The target is a DUF6908 domain-containing protein from Halobacteria, possibly just one domain of it.

Target sequence: MVKFRNIITSIVSQHGESIDSEFYLDIESDSDEIMDLSIERHGDELTICQYYLQRGDLMRDPEIRFRVESDGEWTPIAYRIDALNAYEYSTEGLDIDDVLETWAENLRSQGFLDS

The binder is a nanobody, starting as: QVQLQESGGGLVQAGGSLRLSCAASGYSISGFTMGWYRQAPGKEREFVAAITPGGFTNYADSVKGRFTISRDNAKNTVYLQMNSLKPEDTAVYYCAAYLLFSRGVFYWGQGTQVTVSS

Modelled complex:
């Protein structure tokens, strides 16, 4: 979680926004092989998605929605993968720390954070 | 390498039941969304059911109320309970594991035949 939160916060800052403000970012990747990244803050919810196009349809792989708690912790509450028509929702939080750790490593290696 | 092995297929009369199993090896399924697809002769492979790591399920309209997907992470296995079977359920049933961040890459089992006679 901490690595994922840090990399997302840094990416958002590089694009001129603050993680704690209302914003929507749609960040194109440098390569056809890397999915575009969207990051949206609306109220206390933060939605982070990588996606690709398949025959004109936007395919999320994945989309994760977080509730940003008053102490600054991010609670993942929704998880969606369009290729399987799969989603999961829990107000108490999802146990997906392994997914978030892998995603943080991927985002760094994919060039979304400038050195 | 991920390997998925289906079992439990066979011949059954309409109105009957079957339970399919999918044993995974080579990695843990606990963090992955798992699914079942089917393919009838001359048709494209179609979605049947999916189950998230947290156990949330989704079904094709044609099987809702008759089929139940479940998972046992301790046994690294996914199940499909099929009740009230119809001749149109006749197909090869495939277990699938979705590789996250892969832009649509699935691991597939070899399939198990389900034949429903009228």
């Amino acid at each position: 979680m901490v690595k994922f939160r840090n990399i997302i916060t840094s990416i958002v800052s590089q694009h001129g926004e603050s993680i704690d403000s209302e914003f929507y970012l749609d960040i194109e990747s440098d390569s056809d092989e890397i999915m575009d990244l969207s990051i949206e803050r609306h109220g206390d919810e933060l939605t982070i998605c990588q996606y690709y196009l398949q025959r004109g349809d936007l395919m999320r792989d994945p989309e994760i929605r977080f509730r940003v708690e008053s102490d600054g912790e991010w609670t993942p509450i929704a998880y969606r993968i369009d290729a399987l028509n799969a989603y999961e929702y829990s107000t108490e939080g999802l146990d997906i720390d392994d997914v978030l750790e892998t995603w943080a490593e991927n985002l760094r290696s994919q060039g979304f954070l400038d050195s | 390498q991920v390997q998925l092995q289906e079992s439990g297929g066979g011949l059954v009369q309409a109105g009957g039941s079957l339970r399919l199993s999918c044993a995974a090896s080579g990695y843990s399924i606990s963090g992955f969304t798992m699914g079942w697809y089917r393919q009838a002769p001359g048709k494209e492979r179609e979605f049947v059911a999916a189950i998230t790591p947290g156990g949330f399920t989704n079904y094709a309209d044609s099987v809702k109320g008759r089929f139940t997907i479940s998972r046992d992470n301790a046994k690294n296995t996914v199940y499909l309970q099929m009740n009230s079977l119809k001749p149109e359920d006749t197909a090869v049933y495939y277990c699938a594991a979705y590789l996250l961040f892969s832009r649509g890459v699935f691991y597939w089992g070899q399939g198990t035949q389900v034949t429903v006679s009228s």

The target's site includes Asp61, Pro62 and Ile81 on strands, Ala83, Leu84 and Trp103 in helices, and Met35 in a loop. Numbering runs sequentially along each chain, without an antibody scheme. All structures here are computed, so every effect on binding is a prediction rather than a measurement. Each step edits the parent, meaning the best binder so far.

Problem: The binder's Thr33, in CDR1, rests against target Leu84. Does asparagine in place of Thr33 favour binding or disfavour it?

Solution: It favours predicted binding, and the edit is kept. Asn33 hydrogen-bonds to target Tyr79 and touches Ala86, while binder Phe47, Ala50 and Thr52 gain contacts. The amide may reach a partner that threonine's shorter side chain cannot.

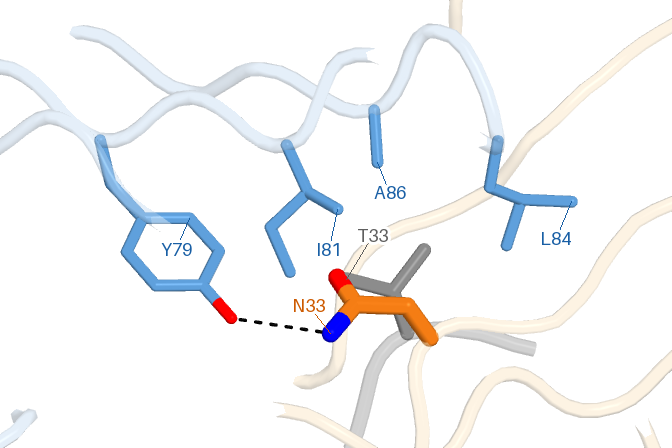
Asparagine (orange) in place of Thr33 (gray), with target Tyr79, Leu84 and Ala86 in blue. In every panel, a dashed line is a polar contact in that particular model; the text counts only contacts that most of the models share.

Problem: In CDR2, Ala50 touches target Leu84 and Ala86, while Pro53 has no consistent partner. Is valine in place of Ala50, with aspartate in place of Pro53, an upgrade?

Solution: Yes, a predicted upgrade, and both edits carry forward. Val50 meets target Leu84, while Asp53 makes no lasting contact. Binder Asn33 shifts to Leu84 and loses its hydrogen bond. Valine may fill space better, though neither edit is tested alone.

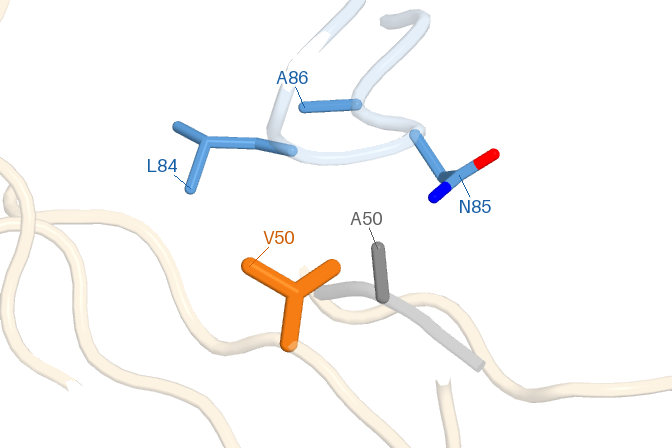
Valine in place of Ala50, with target Leu84, Asn85 and Ala86.

Problem: Asn33 touches target Leu84. Phe101, in CDR3, contacts target Met35, Pro62, Thr102 and Trp103, and its backbone bonds to Asp61. Should threonine in place of Asn33, plus alanine in place of Phe101, be considered a gain-of-binding variant?

Solution: No, it loses much of its predicted binding, and no reliable pose emerges. Removing the ring probably leaves a nonpolar gap, but reversing the earlier edit may also hurt.

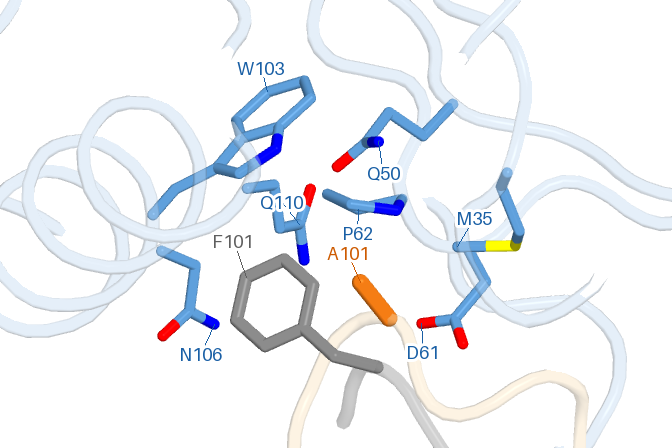
Alanine in place of Phe101, with target Met35, Pro62 and Trp103.

Problem: CDR3's Leu100 sits among target Asp61, Pro62, Ile81 and Val99. Is the variant with phenylalanine in place of Leu100 worth pursuing for binding?

Solution: No, it is predicted to bind far worse. Its placement is uncertain, but a rigid ring may not fit the space leucine occupies.

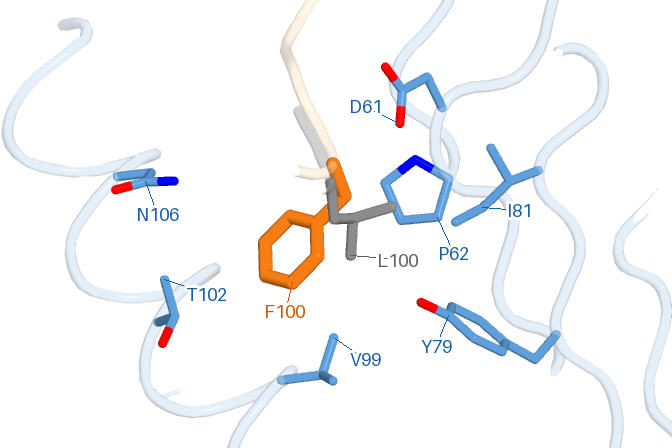
Phenylalanine in place of Leu100, with target Pro62, Ile81 and Val99.

Problem: Val50 lies against target Leu84. With tyrosine in place of Val50, does the binder attach better than before?

Solution: No, it is expected to attach far less well. Tyr50 meets target Tyr79 and Ala86 instead, and binder Asn58 loses its hydrogen bond to the backbone of target Asn85. The bulky ring seems to displace the binder, outweighing contacts gained elsewhere.

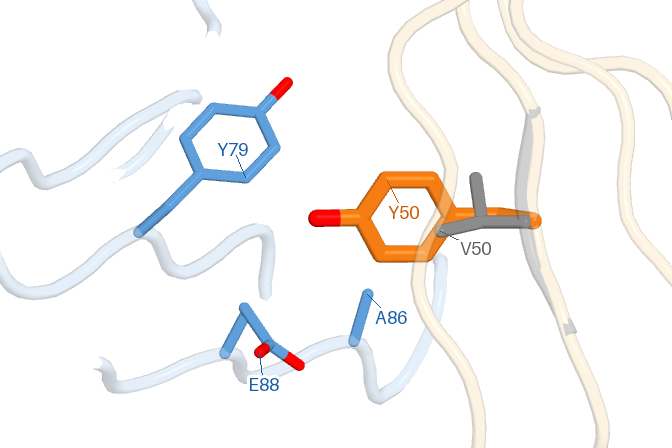
Tyrosine in place of Val50, with the parent overlaid on the new pose beside target Tyr79, Ala86 and Glu88.

Problem: CDR2's Gly54 has no stable contact, while Phe101 touches target Met35, Pro62, Thr102 and Trp103. Does valine in place of Gly54, with leucine in place of Phe101, favour binding or disfavour it?

Solution: The pair favours computed binding and joins the parent. Val54 reaches target Ile96, and binder Phe56 gains target Leu94 and Ile96. Leu101 touches target Met35, Trp103 and Asn106, keeping the backbone bond to Asp61. The new hydrophobic patch plausibly helps, although the edits' contributions cannot be separated.

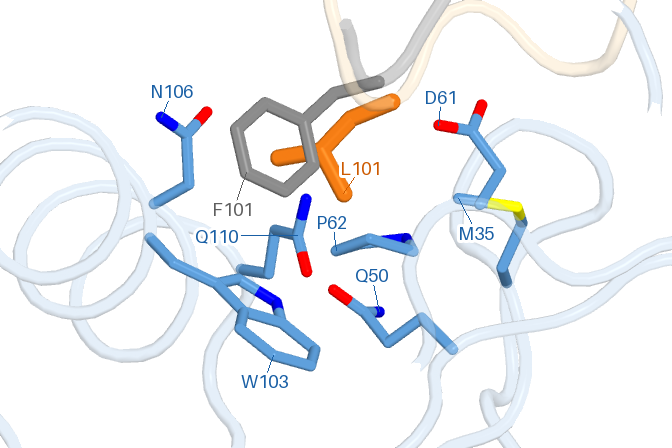
Leucine in place of Phe101, with target Met35, Trp103 and Asn106.

Problem: Asn33 contacts target Leu84, and Val54 contacts target Ile96. Is methionine in place of Asn33, with isoleucine in place of Val54, an upgrade?

Solution: No, a steep predicted downgrade, without a dependable model of the complex. Both side chains grow, so either could crowd the interface.

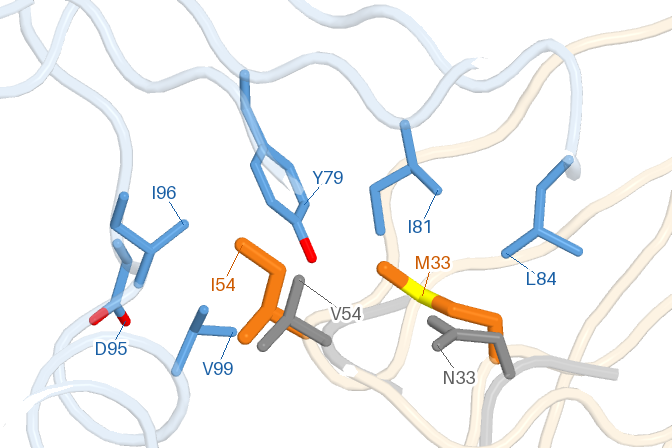
Methionine in place of Asn33 and isoleucine in place of Val54, with target Tyr79, Leu84 and Ile96.

Problem: CDR3's Phe106 covers target Ala83 and Leu84. Should tyrosine in place of Phe106 be considered a gain-of-binding variant?

Solution: No, modelled binding falls sharply, and the binder cannot be placed with confidence. The only addition is a hydroxyl, which may lack room or a polar partner on this greasy patch.

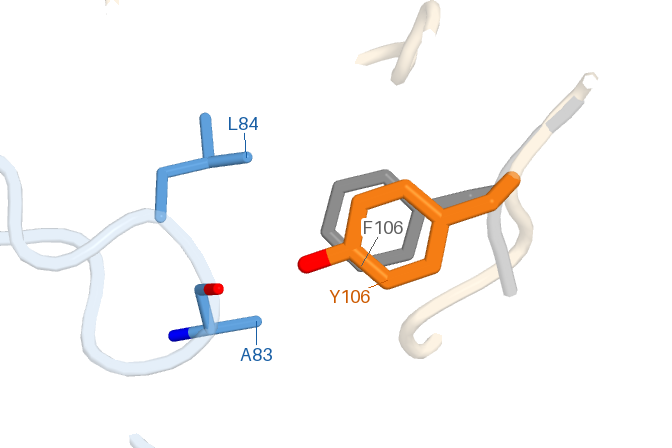
Tyrosine in place of Phe106, with target Ala83 and Leu84.

Problem: In CDR3, Tyr98 hydrogen-bonds to target Asp61 and touches Leu84, while Ser102 makes a backbone bond to Asp61. Is histidine in place of Tyr98, with glutamine in place of Ser102, worth pursuing?

Solution: No, predicted binding is far worse, and the pose is unresolved. Histidine may be too short to reach Asp61, though the larger glutamine could also be responsible.

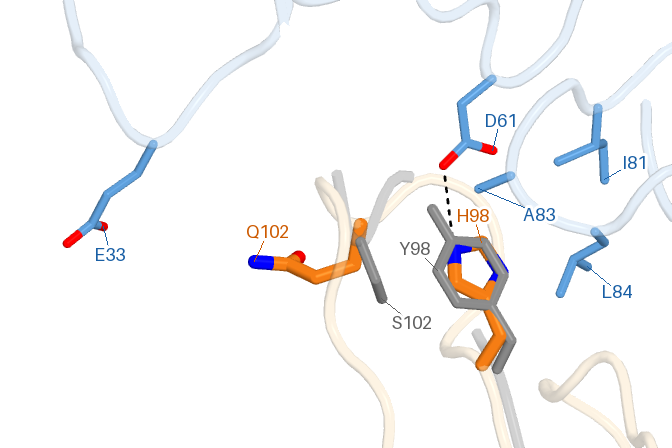
Histidine in place of Tyr98 and glutamine in place of Ser102, with target Glu33, Asp61 and Leu84.

Problem: Tyr98 engages target Asp61 and Leu84, and Phe106 meets target Ala83 and Leu84. With tryptophan in place of Tyr98 and glutamate in place of Phe106, does the binder attach better?

Solution: No, its computed attachment is much weaker, with no trustworthy arrangement. Losing tyrosine's hydroxyl and putting a charge against nonpolar residues are both plausible causes.

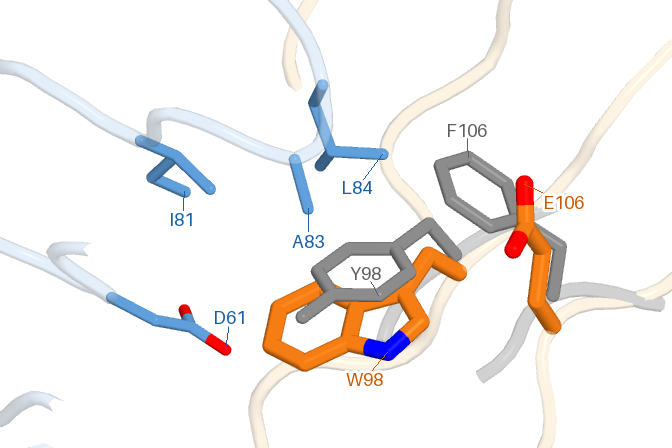
Tryptophan in place of Tyr98 and glutamate in place of Phe106, with target Asp61, Ala83 and Leu84.

Problem: The parent's Asn33 leans on target Leu84. Does tryptophan in place of Asn33 favour binding or disfavour it?

Solution: It strongly disfavours predicted binding, leaving the contacts uncertain. A position that accommodates threonine and asparagine probably lacks room for an indole ring.

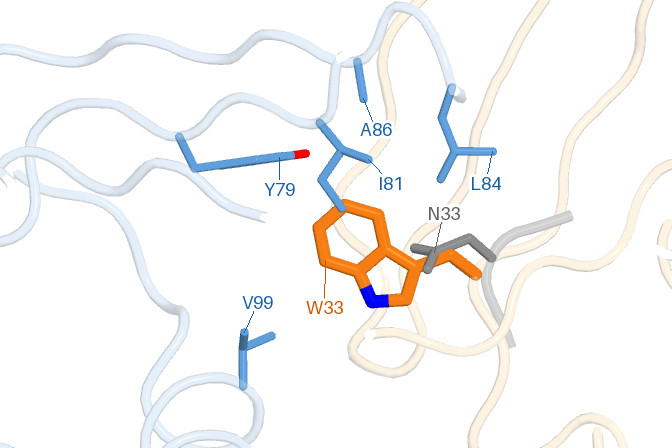
Tryptophan in place of Asn33, with target Tyr79, Ile81 and Leu84.

Problem: CDR2's Thr52 only grazes target Ala86. Is serine in place of Thr52 an upgrade?

Solution: No, a large predicted downgrade, with no convincing pose. So faint a contact does not explain this; threonine's methyl group perhaps supports the loop's shape.

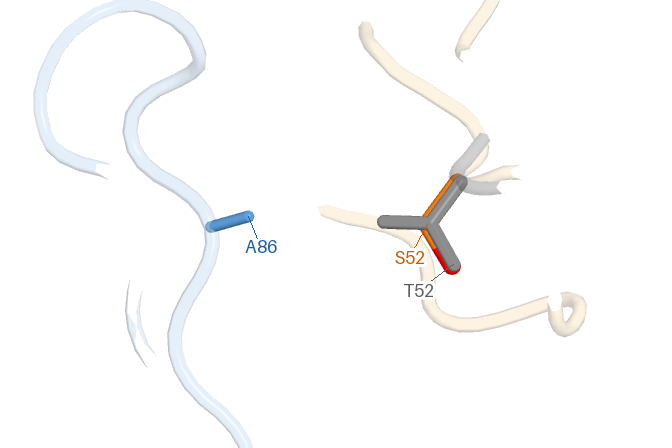
Serine in place of Thr52, with target Ala86.

Problem: CDR3's Gly104 forms a backbone hydrogen bond with target Tyr52. Should tyrosine in place of Gly104 be considered a gain-of-binding variant?

Solution: No, it is expected to lose binding heavily, and its position on the target is unclear. The loop may depend on glycine's small size or its freedom to adopt unusual backbone angles.

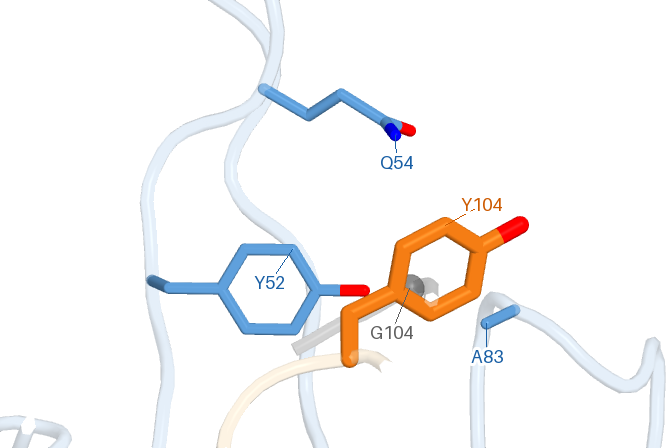
Tyrosine in place of Gly104, with target Tyr52, Gln54 and Ala83.

Problem: Asp53 brushes target Tyr79 and Val99, and Ser102 bonds through its backbone to target Asp61. Is histidine in place of Asp53, with alanine in place of Ser102, worth pursuing?

Solution: No, modelled binding is much worse. His53 skims target Val99, and Ala102 loses the bond to Asp61. Binder Gly104 also loses its bond to target Tyr52, and Val50 leaves target Leu84. CDR3's backbone appears to loosen, through either edit or both.

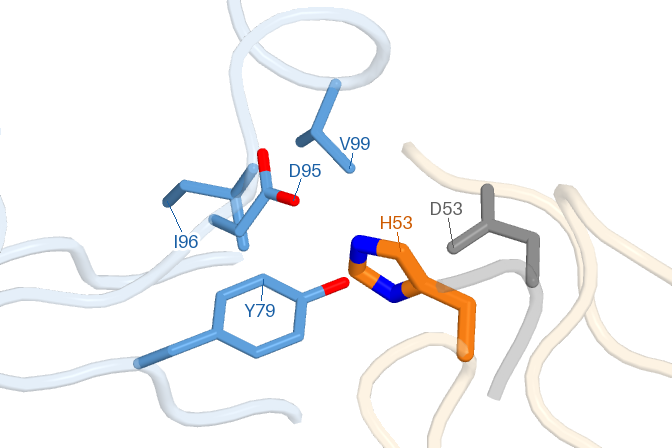
Histidine in place of Asp53, with target Tyr79, Ile96 and Val99.

Problem: Leu101 spans target Met35, Trp103 and Asn106. With valine in place of Leu101, does the binder attach better than before?

Solution: No, it is predicted to attach far less well. Val101 retains only target Met35 and the backbone bond to Asp61. Binder Leu100 picks up target Trp103, but Gly104's bond to target Tyr52 disappears. Valine seems too short to reach where leucine and phenylalanine do.

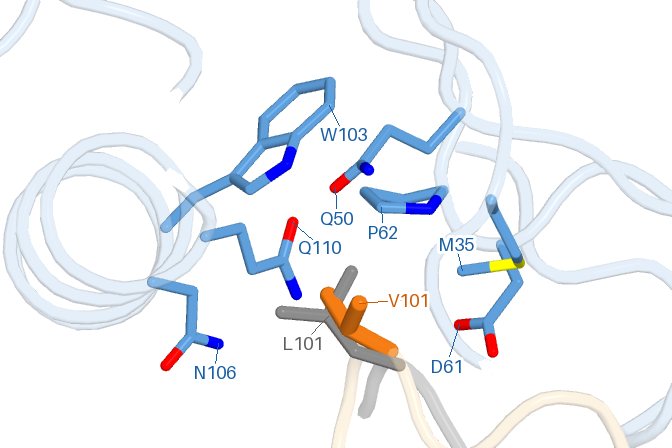
Valine in place of Leu101, with target Met35, Trp103 and Asn106.

Problem: Asp53 makes only glancing contact with target Tyr79 and Val99. Does serine in place of Asp53 favour binding or disfavour it?

Solution: It favours predicted binding, and the edit is kept. Ser53 merely brushes Val99, so contacts do not explain the gain. Shedding a negative charge near this acidic target, without adding histidine's bulk, may help.

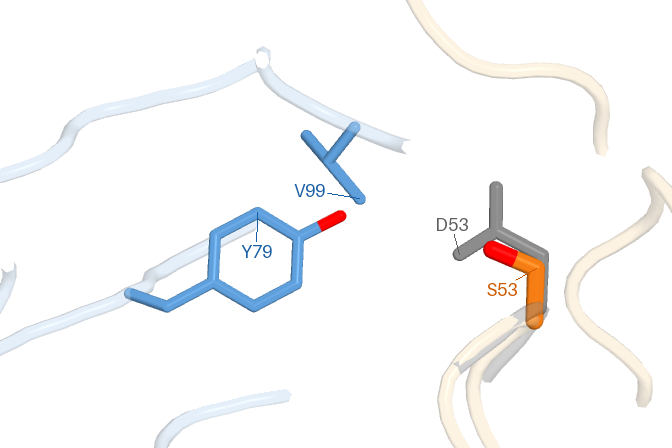
Serine in place of Asp53, with target Tyr79 and Val99.

The best design overall is: QVQLQESGGGLVQAGGSLRLSCAASGYSISGFNMGWYRQAPGKEREFVAVITSVGFTNYADSVKGRFTISRDNAKNTVYLQMNSLKPEDTAVYYCAAYLLLSRGVFYWGQGTQVTVSS

It carries Asn33, Val50, Ser53, Val54 and Leu101, has a confidently modelled interface, and is predicted to bind far better than the starting nanobody.

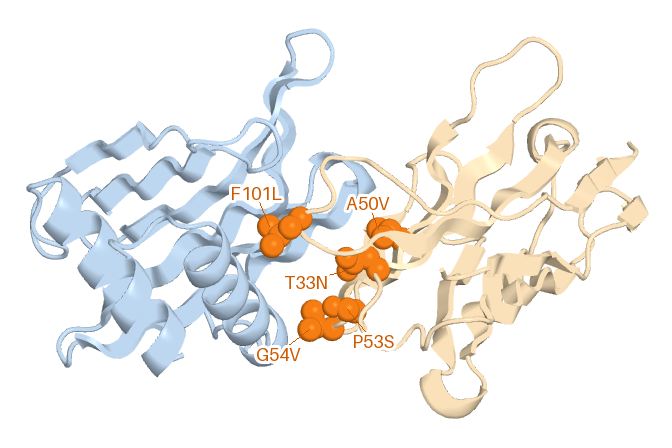
The final complex, with the target pale blue, the binder pale orange and the side chains that differ from the start as orange spheres.

The predictions favour a binder whose CDR3 surrounds target Asp61 with hydrogen bonds, from the Tyr98 side chain and the backbone of residues 101 to 103. Binder Arg103 also bonds to the backbone of target Asp32, and Gly104 to target Tyr52. Around these bonds, closely fitted nonpolar side chains do best: Leu100 against target Pro62 and Ile81, Leu101 reaching target Met35 and Trp103, and Phe106 over target Ala83 and Leu84.

In the other loops, the favoured residues are modest in size: Asn33 and Val50 beside target Leu84, threonine at 52, and a small, neutral serine at 53. Binder Val54 and Phe56 cover target Ile96, while Asn58 bonds to the backbone of target Asn85.

The predictions argue against large rings at binder positions 33, 50, 100 and 104, shorter side chains at 52 and 101, and an added hydroxyl at 106. Tyr98 and Ser102 also seem best left alone, though that evidence comes only from paired edits.